Target, ATP synthase subunit F from an Oscillospiraceae bacterium: MKIKLLTSRTDASIGLRLAGVETVLVRTADQAVKAIEELRSQQDTGLLLITAEMENWCAEQLAAIRKNGRPLVTSVPDSKNGFNQSDTISDYIKNAIGIQID

Starting nanobody, numbered sequentially rather than by an antibody scheme: DVQLQASGGGSVQAGGSLRLSCVASQNISDIIAMGWYRQVPGSQRERVALIFGDITEYAGSVEGRFTISRDNAKNSIYLQMNNLKPEDSAVYYCRANDGRPYWGQGTQVTVSS

The nanobody starts on a largely hydrophobic site formed by target I3, L47, L72, I97 and I101, with charged K2, R70, K94 and D102 around it. All structures and effects on binding here are computed predictions, not measurements. Each variant is built on the incumbent, the best design so far, and compared with it.

## Variant 1

Problem: Binder F52 in CDR2 rests against target K2, I3, G46, L47 and I97, while G99 in CDR3 grazes target G69. Does F52->I with G99->A at least match the incumbent?

Solution: No, it is predicted to fall far short. No reliable pose emerges, and neither change can be blamed alone.

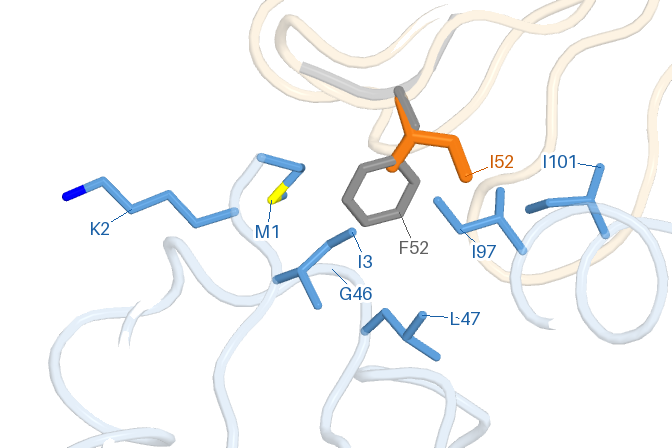
F52->I overlaid on the incumbent's pose near target I3, L47 and I97, with the old side chain gray, the new one orange and target residues blue. These views use one predicted model apiece and draw its polar contacts as dashes; the text follows the consensus of the predictions, so the two can differ.

## Variant 2

Problem: Binder I55 in CDR2 packs against target I3, K94 and I97. Is I55->L worth synthesizing for tighter binding?

Solution: No, it is predicted to bind worse. Leucine only brushes those residues and target I93, and binder F52 loses target K2. Isoleucine's branching probably fits this surface better.

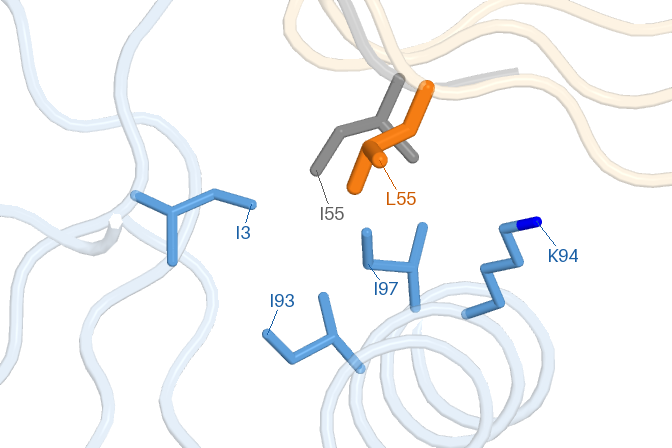
I55->L beside target I3, I93, K94 and I97.

## Variant 3

Problem: The backbone of binder D98 in CDR3 hydrogen-bonds to target R70. Is D98->S likely to reinforce the interaction?

Solution: No, it is predicted to undermine it severely, leaving the pose uncertain. Serine could make the same backbone bond, so that contact does not explain the loss.

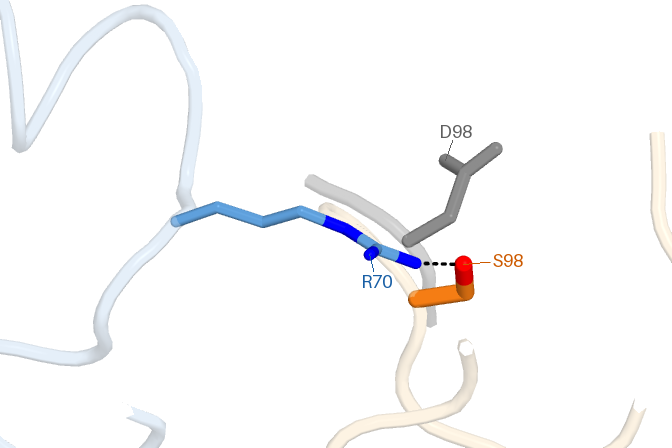
D98->S beside target R70.

## Variant 4

Problem: Binder I32 in CDR1 nestles against target G46, R70 and L72. Is I32->Y at least as good as the incumbent?

Solution: No, it is predicted to be far worse, with no dependable placement. The aromatic ring may not suit a spot that fits isoleucine.

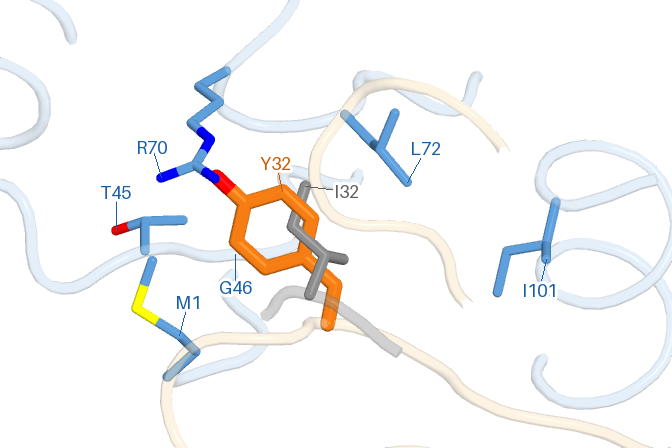
I32->Y near target G46, R70 and L72.

## Variant 5

Problem: Binder D98 holds target R70 through its backbone. If the goal is tighter binding, is D98->Y worth making?

Solution: No, much weaker binding is expected, and the pose is unresolved. Both small and large replacements have now fared badly, perhaps because they alter the loop's shape or polar interactions.

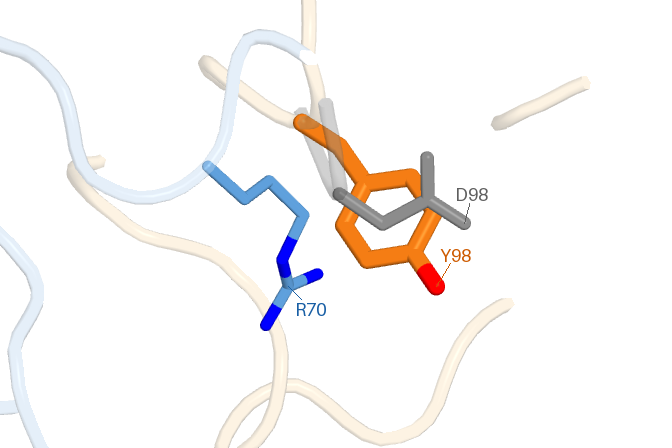
D98->Y beside target R70.

## Variant 6

Problem: Binder I32 touches target G46, R70 and L72. Is the interaction likely to be strengthened by I32->L?

Solution: No, it is predicted to weaken greatly, without a trustworthy pose. Leucine has the same size and similar hydrophobicity, so isoleucine's shape probably matters.

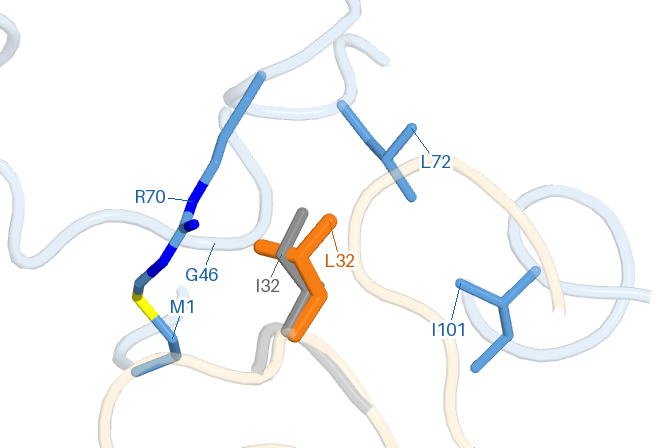
I32->L near target G46, R70 and L72.

## Variant 7

Problem: Binder E57 in CDR2 lies against target K94, and G99 skims target G69. Does E57->I with G99->A clear the incumbent's bar?

Solution: Yes, it is predicted to surpass it, and both changes carry forward. I57 packs against target K94 and I97, while A99 lightly meets target N68, G69 and R70. Binder D98 trades its backbone bond for a salt bridge with R70; binder L50 loses target I97, and F52 loses K2. Hydrophobic packing at 57 plausibly helps, though its effect is not isolated.

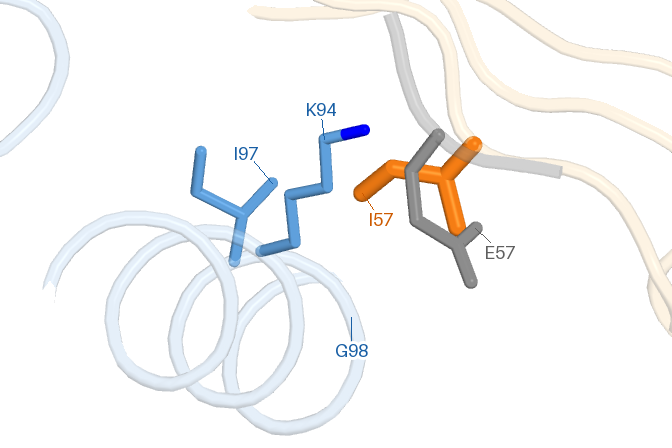
E57->I beside target K94, I97 and G98.

## Variant 8

Problem: Binder D30 in CDR1 makes a backbone hydrogen bond to target R70, and F52 covers target I3, G46, L47 and I97. Is D30->N with F52->W worth synthesizing?

Solution: No, binding is predicted to be far worse, and no credible pose appears. Tryptophan may crowd the site, but the charge lost at 30 could also matter.

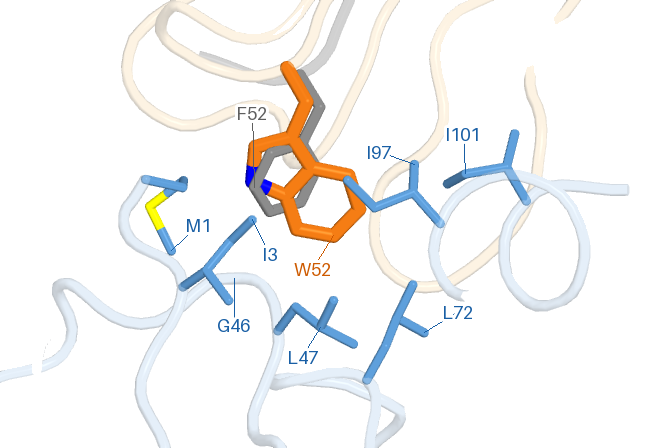
F52->W among target I3, G46, L47 and I97.

## Variant 9

Problem: Binder I57 contacts target K94 and I97, D98 pairs with target R70, and A99 brushes target N68, G69 and R70. Are I57->F, D98->S and A99->D together likely to reinforce binding?

Solution: No, they are predicted to undermine it badly, and the pose is uncertain. D98->S was already harmful alone, so little can be concluded about the others.

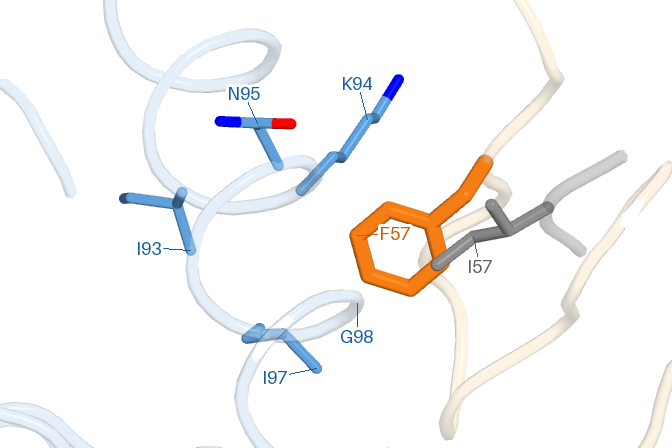
I57->F near target K94, I97 and G98.

## Variant 10

Problem: Binder L50 in CDR2 touches target I101, and F52 covers target I3, G46, L47 and I97. Binder R95 in CDR3 packs against I101, hydrogen-bonds to its backbone and forms a salt bridge with target D102. Do L50->I, F52->N and R95->K together match the incumbent?

Solution: No, they are predicted to fall far below it, with no settled pose. Polar asparagine on a hydrophobic patch is one plausible cause; losing arginine's hydrogen-bonding geometry is another.

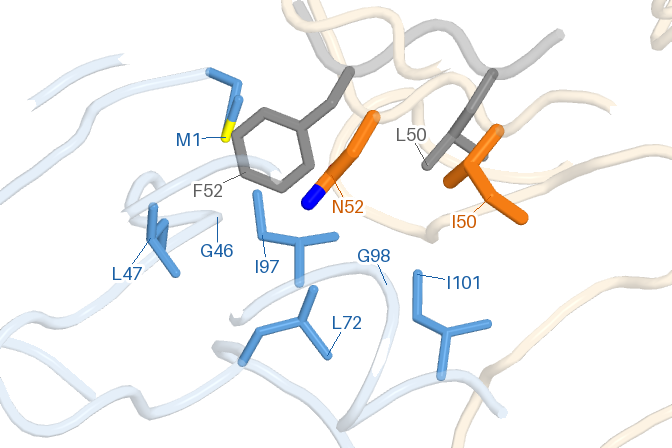
F52->N and L50->I near target L47, I97 and I101.

## Variant 11

Problem: Binder F52 covers target I3, G46, L47 and I97, G53 grazes target M1, and D98 pairs with target R70. Is a variant with F52->I, G53->S and D98->N worth making?

Solution: Yes, it is predicted to bind better and becomes the incumbent. I52 packs against target I3 and L47, S53 meets I3, and N98 only skims target G69, R70 and L72. Binder I55 leaves target K94 for I3 and I89, and R95 touches target D102 without the salt bridge.

CDR2 may sit better around I3, though no single change earns the credit. F52->I also appeared in variant 1, so its effect seems to depend on the surrounding sequence.

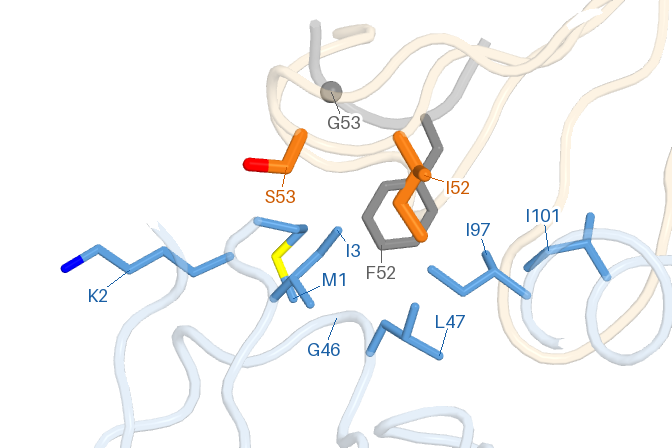
F52->I and G53->S near target M1, I3 and L47.

## Variant 12

Problem: Binder N97 in CDR3 rests on target I101. Is N97->R likely to reinforce the interaction?

Solution: Yes, it is predicted to, and the change is kept. R97 packs against target L72 and I101 and hydrogen-bonds to the I101 backbone, while binder A99 settles onto target G69. Arginine probably suits this spot because its long stem covers hydrophobic surface while its tip donates a hydrogen bond.

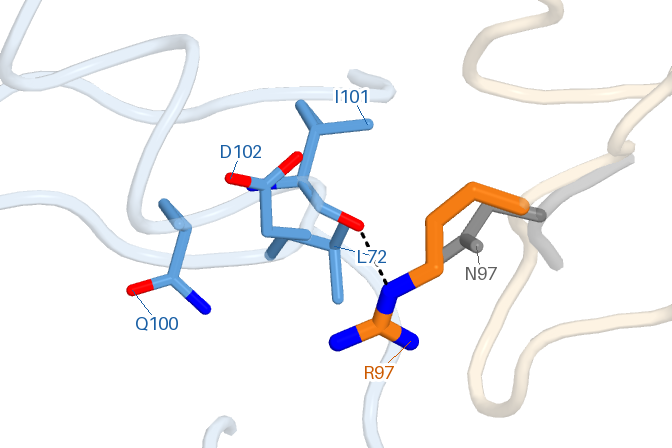
N97->R beside target L72, I101 and D102.

## Variant 13

Problem: Binder S53 touches target I3, and R97 spans target L72 and I101, bonding to the latter's backbone. Does S53->D with R97->L at least equal the incumbent?

Solution: No, it is predicted to be far worse. D53 adds contact with target K2 and a hydrogen bond to the I3 backbone, but L97 keeps only its packing on I101. Binder I55 shifts from target I89 to K94, R95 loses D102, and A99 loses G69. Removing arginine is the likely cost, although D53 may contribute.

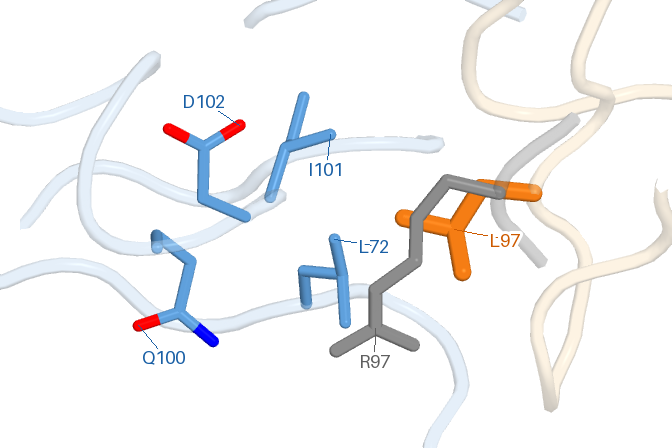
R97->L beside target L72, I101 and D102.

## Variant 14

Problem: Binder A33 in CDR1 touches target I101, I57 contacts target K94 and I97, and N98 grazes target G69 and L72. Is combining A33->P, I57->L and N98->I worthwhile for tighter binding?

Solution: No, far weaker binding is expected, with no reliable pose. Proline could distort the CDR1 backbone, but the changes cannot be separated.

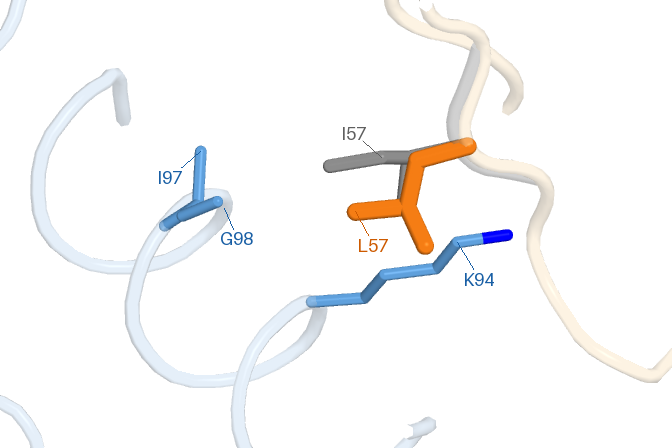
I57->L overlaid on the incumbent's pose near target K94, I97 and G98.

## Variant 15

Problem: Binder I52 packs against target I3 and L47, and I57 against target K94 and I97. Is I52->V with I57->Q likely to strengthen the interaction?

Solution: No, it is predicted to weaken it. V52 keeps target I3 but exchanges L47 for I97. Q57 hydrogen-bonds to the K94 backbone and loses I97. Binder I55 moves from target I89 to K94, and R95 loses D102. The new bond apparently does not repay the lost packing.

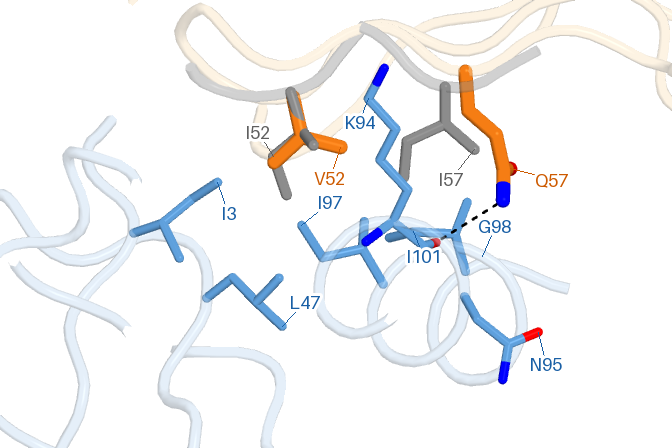
I52->V and I57->Q near target I3, L47, K94 and I97.

## Variant 16

Problem: Binder A33 touches target I101, I52 meets target I3 and L47, and I57 meets target K94 and I97. Do A33->Y, I52->V and I57->K together reach the incumbent's level?

Solution: No, they are predicted to fall far short. Y33 reaches target L72 as well as I101, V52 again swaps L47 for I97, and K57 loses I97 while hydrogen-bonding to target N95 and the K94 backbone. Binder I32 trades target L72 for M1, I55 trades I89 for K94, and Y37 loses its bond to D102. Tyrosine may displace I32, and lysine beside K94 may add repulsion.

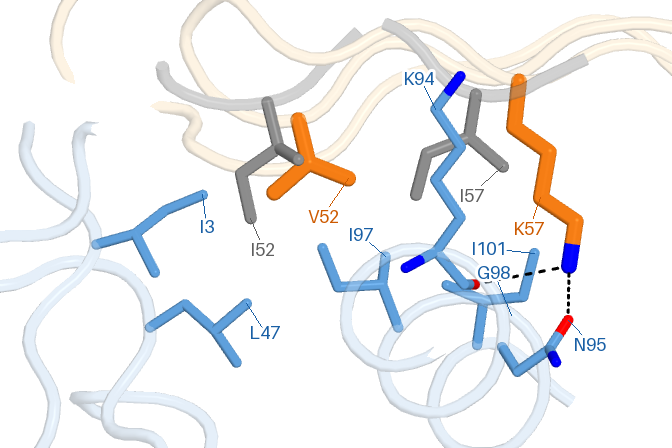
I52->V and I57->K near target I3, L47, K94 and N95.

## Variant 17

Problem: Binder I55 packs against target I3 and I89, the T56 backbone hydrogen-bonds to target K94, and I57 contacts K94 and I97. Is a variant with I55->T, T56->A and I57->L worth synthesizing?

Solution: No, it is predicted to bind far worse, and its placement is uncertain. Threonine offers less hydrophobic surface at 55, one possible cause among these changes.

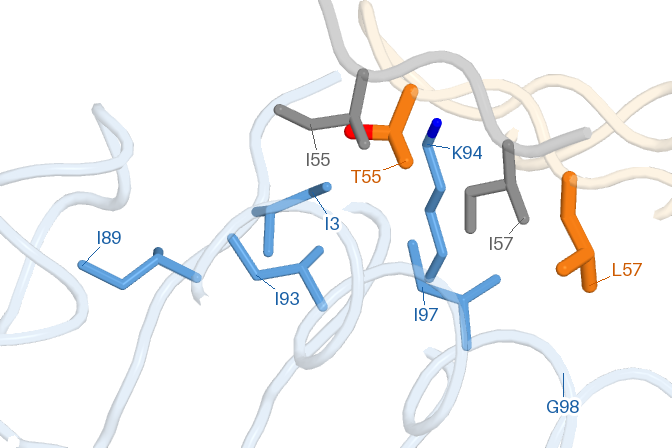
I55->T and I57->L near target I3, I89, K94 and I97.

## What the target wants

The best design is variant 12, carrying F52->I, G53->S, E57->I, N97->R, D98->N and G99->A. Its interface is modelled with confidence, and it is predicted to bind far better than the start.

Final sequence: DVQLQASGGGSVQAGGSLRLSCVASQNISDIIAMGWYRQVPGSQRERVALIISDITIYAGSVEGRFTISRDNAKNSIYLQMNNLKPEDSAVYYCRARNARPYWGQGTQVTVSS

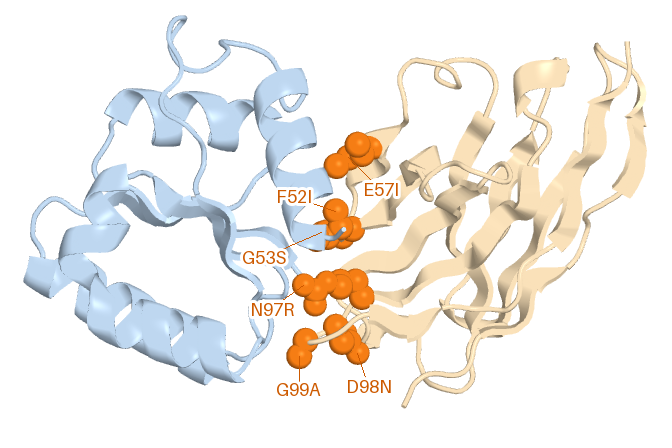
The final complex, with the target pale blue, the binder pale orange and side chains that differ from the start as orange spheres.

The predictions favor isoleucines on the target's hydrophobic surface: binder I32 against G46 and L72, I52 against I3 and L47, I55 against I3 and I89, and I57 against K94 and I97. The evidence is clearest at 32 and 55, where even leucine does worse alone. Small S53 and A99 and polar N98 complete the favored combination, though none is proven individually.

At the target's C-terminal end, the predictions favor arginine at binder 97, the only change shown to help alone. It joins binder R95 in bonding to the target I101 backbone, while binder A33 and L50 pack against I101. Framework Y37 and R47, never varied, hold target D102.

The predictions argue against tyrosine at 32 and against serine or tyrosine at 98. More tentatively, they disfavor bulky residues at 33 and 52, and trading hydrophobic packing at 52, 55 or 57 for polar contacts.